How does a binder grip a surface where hydrophobic helical side chains lie among charged groups and exposed backbone? That is the problem posed by this site on a putative bacterial pterin-4-alpha-carbinolamine dehydratase, and the binder here is a nanobody. All structures and binding outcomes below are computed predictions, with no experimental measurements behind them.

Target sequence: MAADLLSVEEIDEALLTLDGWEVVDDSIRRELEFDDFMEAIDFITRIAVYAEEMDHHPEIRNVYNIVSLALTTHDAGGLTQKDFDLALKIDIEA

Starting nanobody: EVQLVESGGGLVQPGGSLRLSCAASGSSFSKYVGAWYRQAPGKGRELVAGIITNGATAYADSVKGRFTISRDNAKNTLYLQMNSLRPEDTAVYYCAFRYISGNKVIGPRYWGQGTLVTVSS

Here is the predicted structure of the unmutated complex.
């Protein structure tokens, strides 16, 4: 069975376990502002470790000290628990 | 300005338990993200467990079901309950705090000096 898509109710409940993430289309997104560019790059490098461990990779955009993230499970066509699991580890590493 | 002091490490047999404590002093921040990291000899520092400001927790796969992170905001203390310890859990354990307000990550990550946990028969 492919990764299980979360229902709308399940997504709403999973969002309560996070802070600062929002649903946009079939993704969850967060933006983080750091003190400077090197802090932003260091953060990206640290979260890359978890993305590789989970074999689940976020969309990452970086402009100077701003990092914008989006998570979705492409093979499932929407949000799964993997998206929220990685999001929480990202929040801890920020 | 924030100072962190870990305690509770020691020598324990496989299958045993330890409870680590991390007392924070200096500043009172209700929006700290707390975490425990560990570093075994010759390896990089790895996340063990974290707790964000709303109380949600995450764990490294290697410790899920065995370790529990918790926080006592009144005592400004972070805990790690470690059960069913294995030799591969041997490491120096560090607590860490980071202040996040909304989307802004503010200031440095604060680190304790570490407490050694040795799991050996």

Numbering runs sequentially along each chain, rather than by an antibody scheme. At the start, the binder's CDR2 lies against target Leu16 to Asp19 and Leu88, while binder Val33, Tyr37 and Leu47 meet the helix carrying target Ile92 and Glu93. CDR3 reaches both a target strand, at Glu33, and the chain's end, at Ala94. Each step edits the baseline, the best binder so far.

## Step 1: N103L

Binder Asn103, in CDR3, shares a backbone-to-backbone hydrogen bond with target Glu33. Does N103L impair binding?

Yes, predicted binding is impaired, and the edit is dropped. Leucine keeps the bond and packs against target Glu31. Elsewhere, binder Arg109 gains a salt bridge to target Glu93, while binder Val105 loses target Ala94. These mixed changes offer no clear explanation.

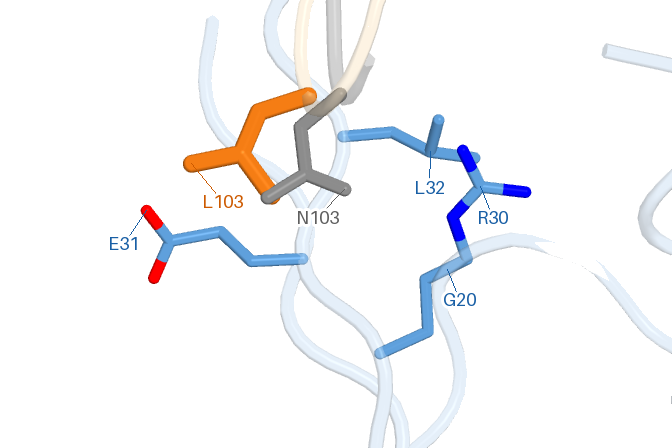
N103L is shown near target Arg30, Glu31 and Leu32, with the old side chain gray, the new one orange and the target blue. Throughout, dashed lines are the polar contacts of just the one model drawn; the description keeps to bonds found in a majority of the models.

## Step 2: R109Y

Binder Arg109, in CDR3, hydrogen-bonds to the backbone of target Glu93 and Ala94, close to the like-charged target Arg46. Does R109Y leave affinity intact?

No, predicted affinity drops, so arginine stays. Tyrosine bonds to the backbone of target Ile92 instead. Arginine's original bonds are probably worth more than any relief from charge repulsion.

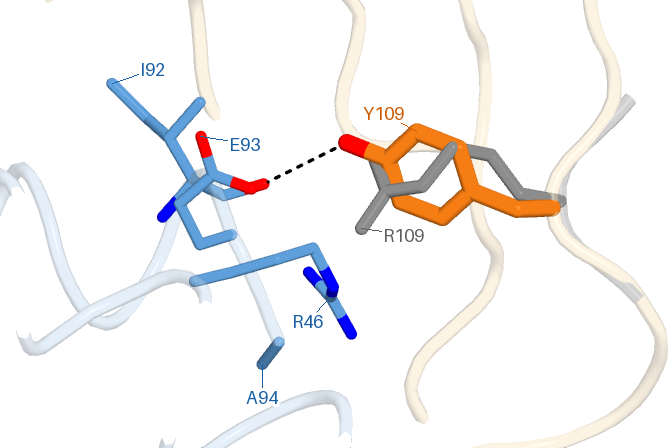
R109Y is shown with target Arg46, Ile92, Glu93 and Ala94.

## Step 3: G50V/R98E

Binder Gly50, in CDR2, grazes target Ile92. Binder Arg98, in CDR3, forms a salt bridge with target Glu39, sits near target Arg46, and both packs against and hydrogen-bonds to target Ala94. Is there any binding benefit from G50V/R98E?

None. The pair is a large predicted liability and is discarded. No reliable bound arrangement emerges. Valine may crowd the helix and glutamate may repel target Glu39, but their effects cannot be separated here.

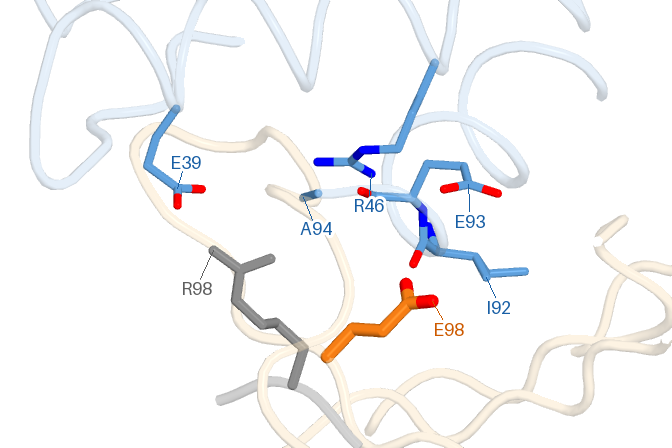
R98E is laid onto the earlier design's pose near target Glu39, Arg46 and Ala94.

## Step 4: N54T

Binder Asn54, in CDR2, hydrogen-bonds to the backbone of target Leu16 and Leu18. Would N54T make the binder better?

Probably, yes. Predicted binding improves, and N54T enters the baseline. Threonine bonds to the backbone of target Thr17 and rests against both that residue and target Leu18. Its hydroxyl and methyl groups likely suit a spot that offers hydrogen bonding and nonpolar contact together.

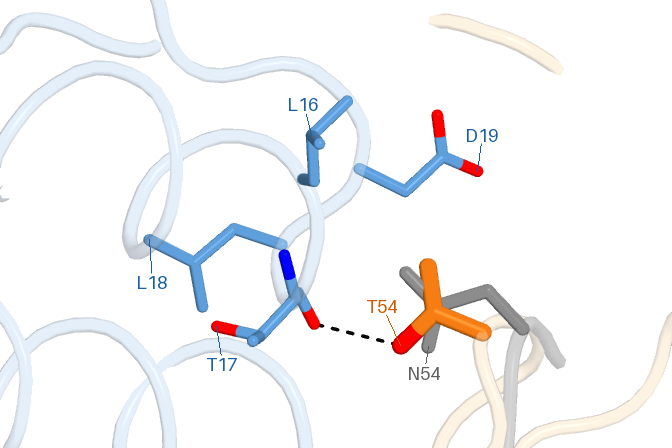
N54T is shown beside target Leu16, Thr17, Leu18 and Asp19.

## Step 5: I52L

Binder Ile52, in CDR2, nestles against target Leu18, Leu88, Asp91 and Ile92. Does I52L push affinity up or down?

Neither direction, the prediction suggests, and isoleucine stays. Leucine keeps those contacts except target Leu18, which binder Thr54 also loses, and binder Ala56 parts from target Leu88. A similarly sized hydrophobic side chain apparently preserves enough of the packing.

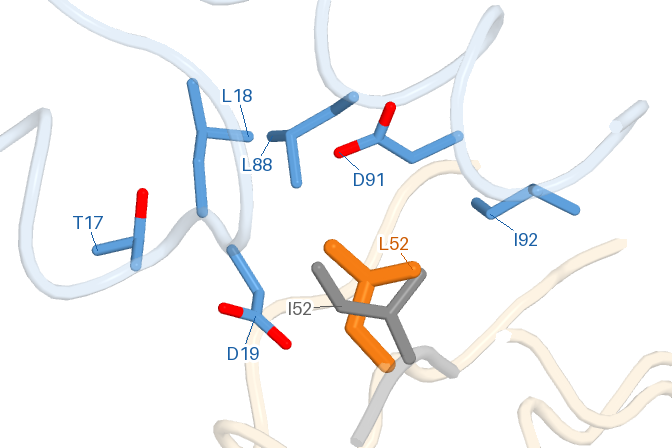
I52L is shown among target Leu18, Leu88, Asp91 and Ile92.

## Step 6: R98V/N103H

Binder Arg98 pairs with target Glu39 and touches target Ala94. Binder Asn103 now contacts target Glu31 as well as Glu33. What happens to binding in the R98V/N103H variant?

It is predicted to fall sharply, and neither edit is kept. The binder cannot be placed with confidence. Valine cannot form the salt bridge, a plausible cause, though histidine may contribute.

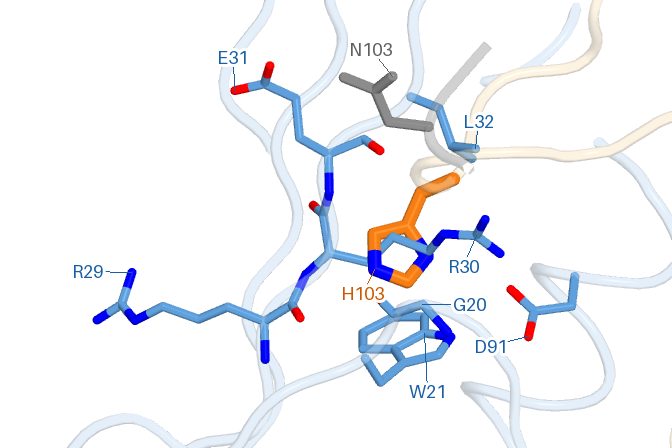
N103H is laid onto the earlier design's pose near target Arg30, Glu31 and Leu32.

## Step 7: R98F

Binder Arg98 offers a positive charge to target Glu39 and packing to target Ala94. Does R98F impair binding?

Yes, predicted binding is severely impaired, so the baseline stands. There is no dependable pose to inspect, but this edit isolates the position. Hydrophobic bulk apparently cannot replace arginine's charge and flexible reach.

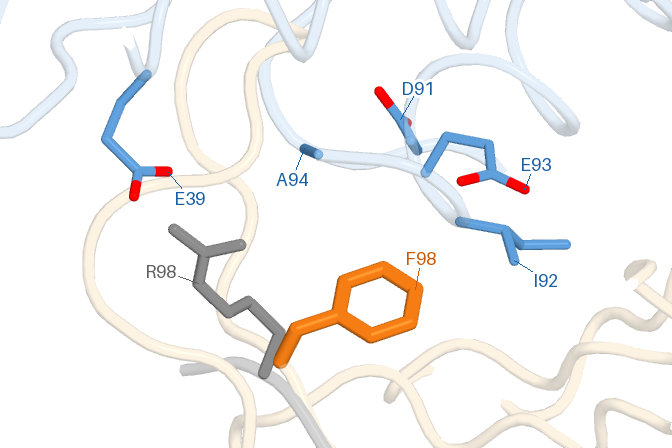
R98F is overlaid on the earlier pose beside target Glu39 and Ala94.

## Step 8: S28L/G34Q

Binder Ser28 and Gly34, both in CDR1, make no lasting contact with the target. Does S28L/G34Q leave affinity intact?

Predicted affinity actually increases, and both edits join N54T in the baseline. Neither new residue steadily touches the target, so contacts do not explain the gain. An effect on loop shape is possible, but neither edit can be credited alone.

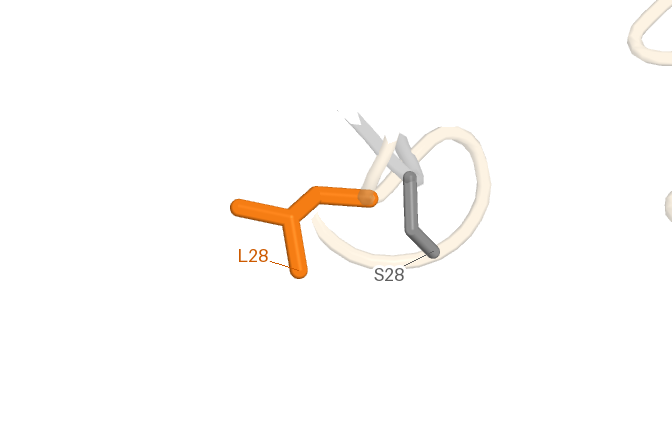
S28L is shown with no target residue close enough to draw.

## Step 9: V33I/T54N

Binder Val33, in CDR1, leans on target Ile92, while binder Thr54 holds target Thr17 and Leu18. Is there any binding benefit from V33I/T54N?

None. It is a predicted liability and is set aside. Isoleucine still touches target Ile92, asparagine returns to the backbone of target Leu16 and Leu18, and binder Ile52 loses target Asp91. Giving up threonine's packing is a likely cost, consistent with step 4, although V33I may also matter.

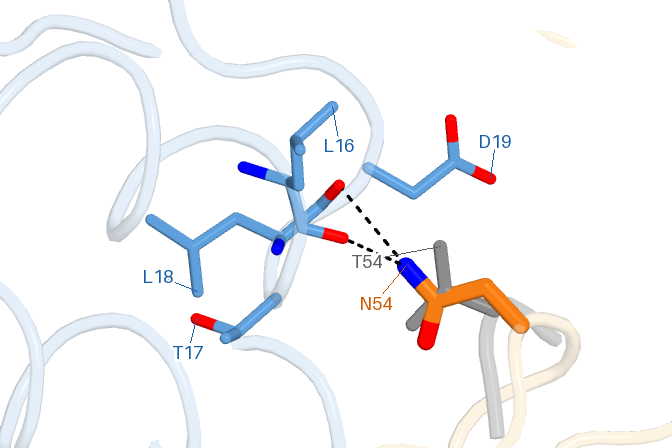
T54N is shown beside target Leu16, Thr17 and Leu18.

## Step 10: G50F

Binder Gly50 has no side chain and only brushes target Ile92. Would G50F make the binder better?

Probably not; it looks far worse in the prediction, and glycine stays. No convincing docked arrangement is found. Glycine likely lets the target helix approach closely, leaving no room for a ring.

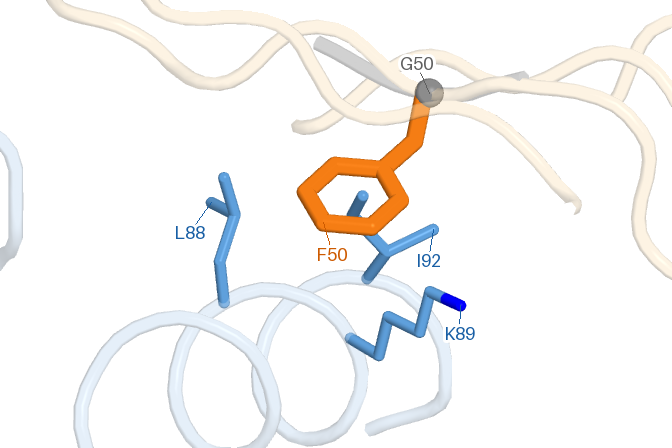
G50F is overlaid on the earlier pose against target Leu88, Lys89 and Ile92.

## Step 11: G50Y/R109Y

Binder Gly50 lies just against target Ile92, and binder Arg109 bonds to the backbone of target Glu93 and Ala94. Does G50Y/R109Y push affinity up or down?

Down, by a large predicted margin, and the pair is rejected. The placement is too uncertain to assign contacts. R109Y is unfavorable alone in step 2, and a ring replacing glycine probably adds crowding.

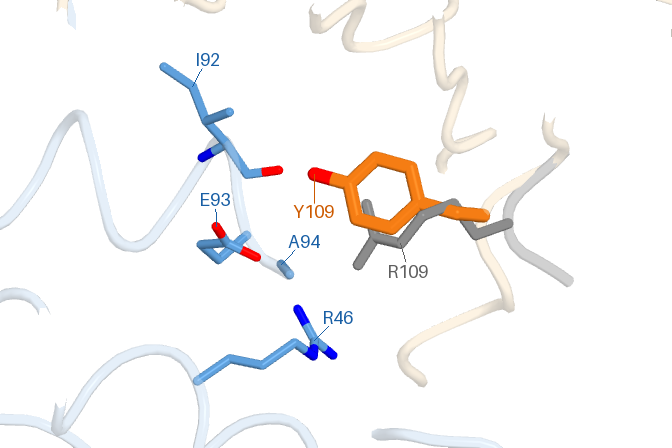
R109Y is overlaid on the earlier pose near target Arg46, Glu93 and Ala94.

## Step 12: I52L/T54D

Binder Ile52 contacts target Leu18, Leu88 and Asp91. Binder Thr54 bonds to target Thr17 and touches target Leu18. What happens to binding with I52L/T54D?

It is expected to drop steeply, so the baseline holds. Both positions lose target Leu18, and aspartate touches target Thr17 without a hydrogen bond. Binder Ala56 loses its packing and binder Arg98 its bond to target Ala94, although binder Ile100 gains contact there. Since I52L is roughly neutral in step 5, suspicion falls on aspartate, which cannot donate a side-chain hydrogen bond and brings negative charge near target Asp19.

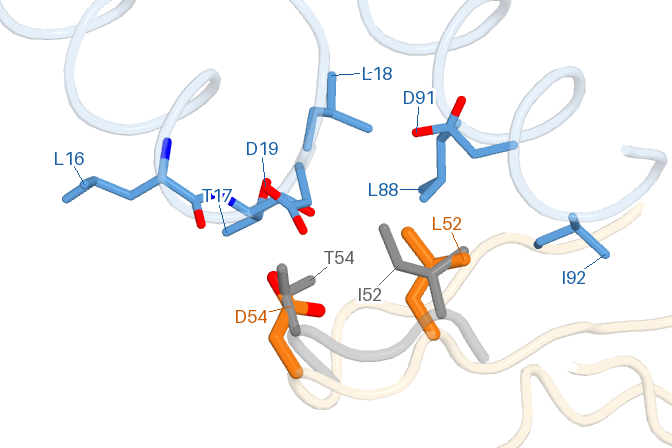
I52L/T54D is shown with target Thr17, Leu18, Asp19 and Leu88.

## Step 13: G50F/V105Y

Binder Gly50 skims target Ile92. Binder Val105, in CDR3, pairs backbones with target Glu33 and sits against target Phe34 and Ala94. Does G50F/V105Y impair binding?

Yes, predicted binding suffers greatly, and both edits are dropped. No trustworthy pose results. G50F does this alone, so little can be learned about V105Y.

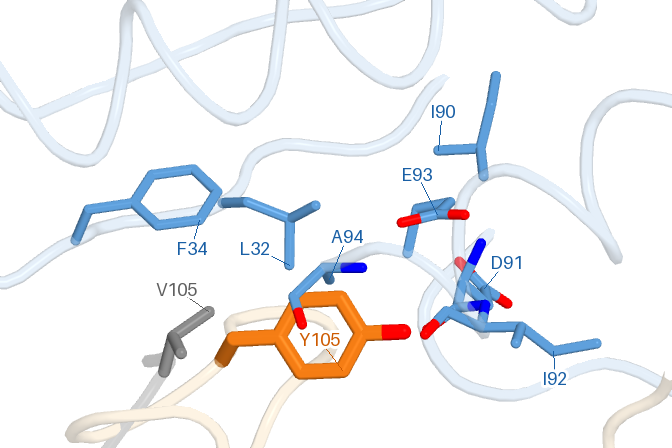
V105Y is overlaid on the earlier pose near target Leu32, Phe34 and Ala94.

## Step 14: R98H

Binder Arg98 links target Glu39 and the backbone of target Ala94. Does R98H leave affinity intact?

No, computed affinity falls heavily, and arginine remains. The bound geometry is unresolved. Histidine is shorter and mostly uncharged at neutral pH, so it probably cannot maintain those links.

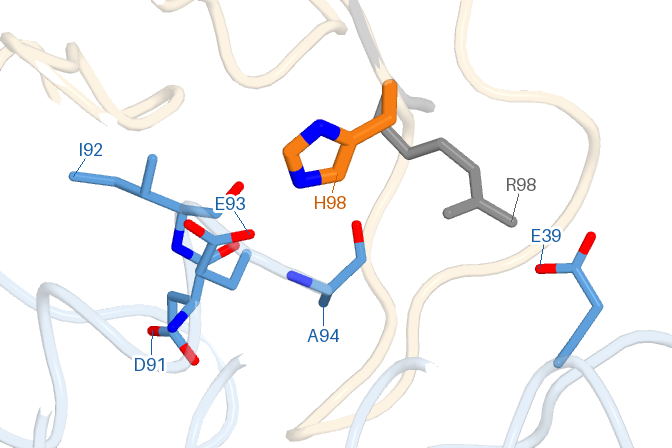
R98H is overlaid on the earlier pose beside target Glu39 and Ala94.

## Step 15: T54N/R109E

Binder Thr54 engages target Thr17 and Leu18, while binder Arg109 holds the backbone of target Glu93 and Ala94. Is there any binding benefit from T54N/R109E?

None. It is a major predicted liability and is not kept. Asparagine bonds only to target Leu16, and glutamate finds no steady partner. Binder Arg98 loses its salt bridge, while binder Asp61 gains one with target Lys89 but nears the like-charged target Glu53. Charge reversal may unsettle CDR3, with the loss of threonine likely adding to the cost.

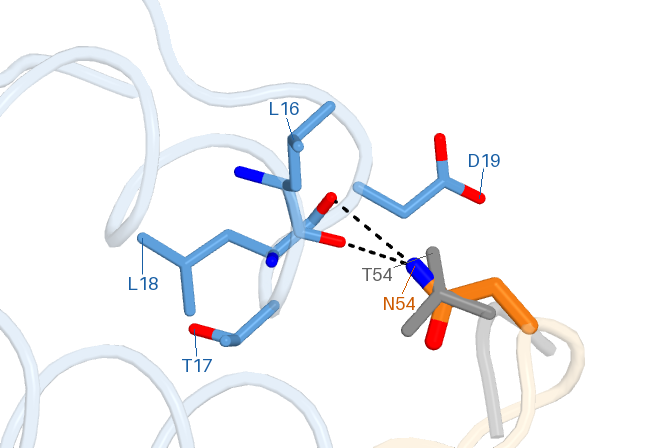
T54N is shown with target Leu16 through Asp19.

## Step 16: I100Y

Binder Ile100, in CDR3, makes only glancing contact with target Arg30, Leu32, Asp91 and Ala94. Would I100Y make the binder better?

Probably not; modelled binding looks worse, and isoleucine stays. Tyrosine packs against target Arg30 and bonds to the backbone of target Asp91, but binder Arg98 loses its bridge to target Glu39. The added contacts seem to displace a more valuable one.

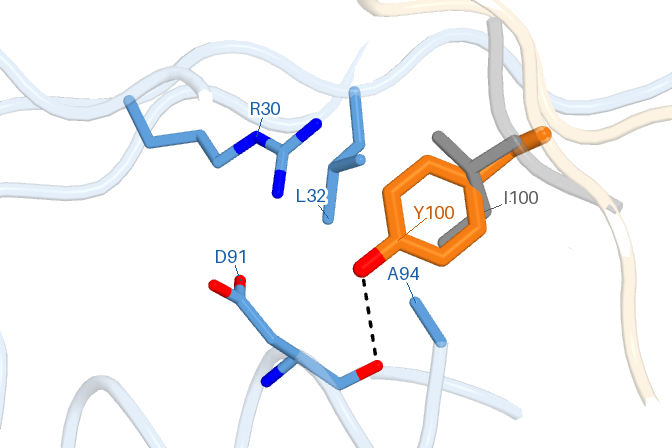
I100Y is shown among target Arg30, Leu32, Asp91 and Ala94.

## Step 17: N103Y

Binder Asn103 touches target Glu31 and pairs backbones with target Glu33. Does N103Y push affinity up or down?

Down, as computed, so the baseline is unchanged. Tyrosine keeps the backbone bond and shifts its packing to target Glu33. As with leucine, a more hydrophobic side chain may suit this acidic strand poorly.

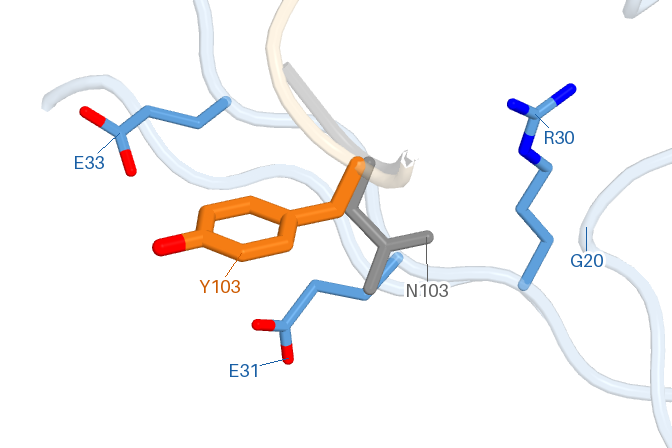
N103Y is shown near target Arg30, Glu31 and Glu33.

## The resulting design

The best design carries S28L/G34Q/N54T. It is predicted to bind far better than the start, with a confidently modelled interface.

Final sequence: EVQLVESGGGLVQPGGSLRLSCAASGSLFSKYVQAWYRQAPGKGRELVAGIITTGATAYADSVKGRFTISRDNAKNTLYLQMNSLRPEDTAVYYCAFRYISGNKVIGPRYWGQGTLVTVSS

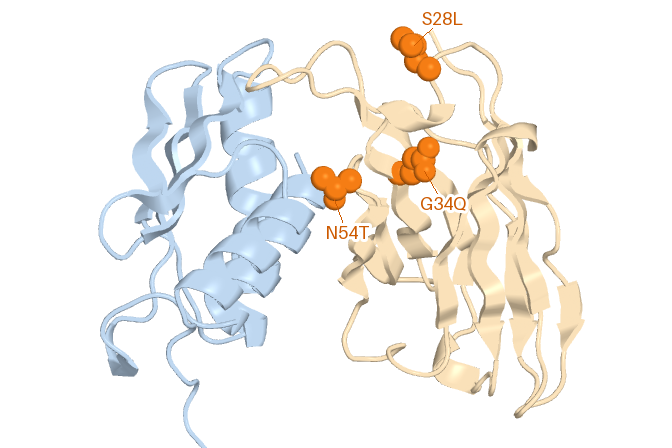
The final complex shows the target in pale blue, the binder in pale orange and the S28L/G34Q/N54T side chains as orange spheres.

## What this target wants

The predictions favor arginine at binder positions 98 and 109, to engage target Glu39 and the backbone at the chain's end. Against the helix bearing target Leu88 and Ile92, they favor glycine at binder position 50 and isoleucine or leucine at 52. Binder Thr54 combines packing with a hydrogen bond, while binder Asn103 and Val105 pair with the target strand. Binder Leu28 and Gln34 are favored together, for reasons the contacts leave open.

The predictions argue against bulk at binder position 50, aspartate at 54, tyrosine at 100, leucine or tyrosine at 103, and giving up either arginine's positive charge.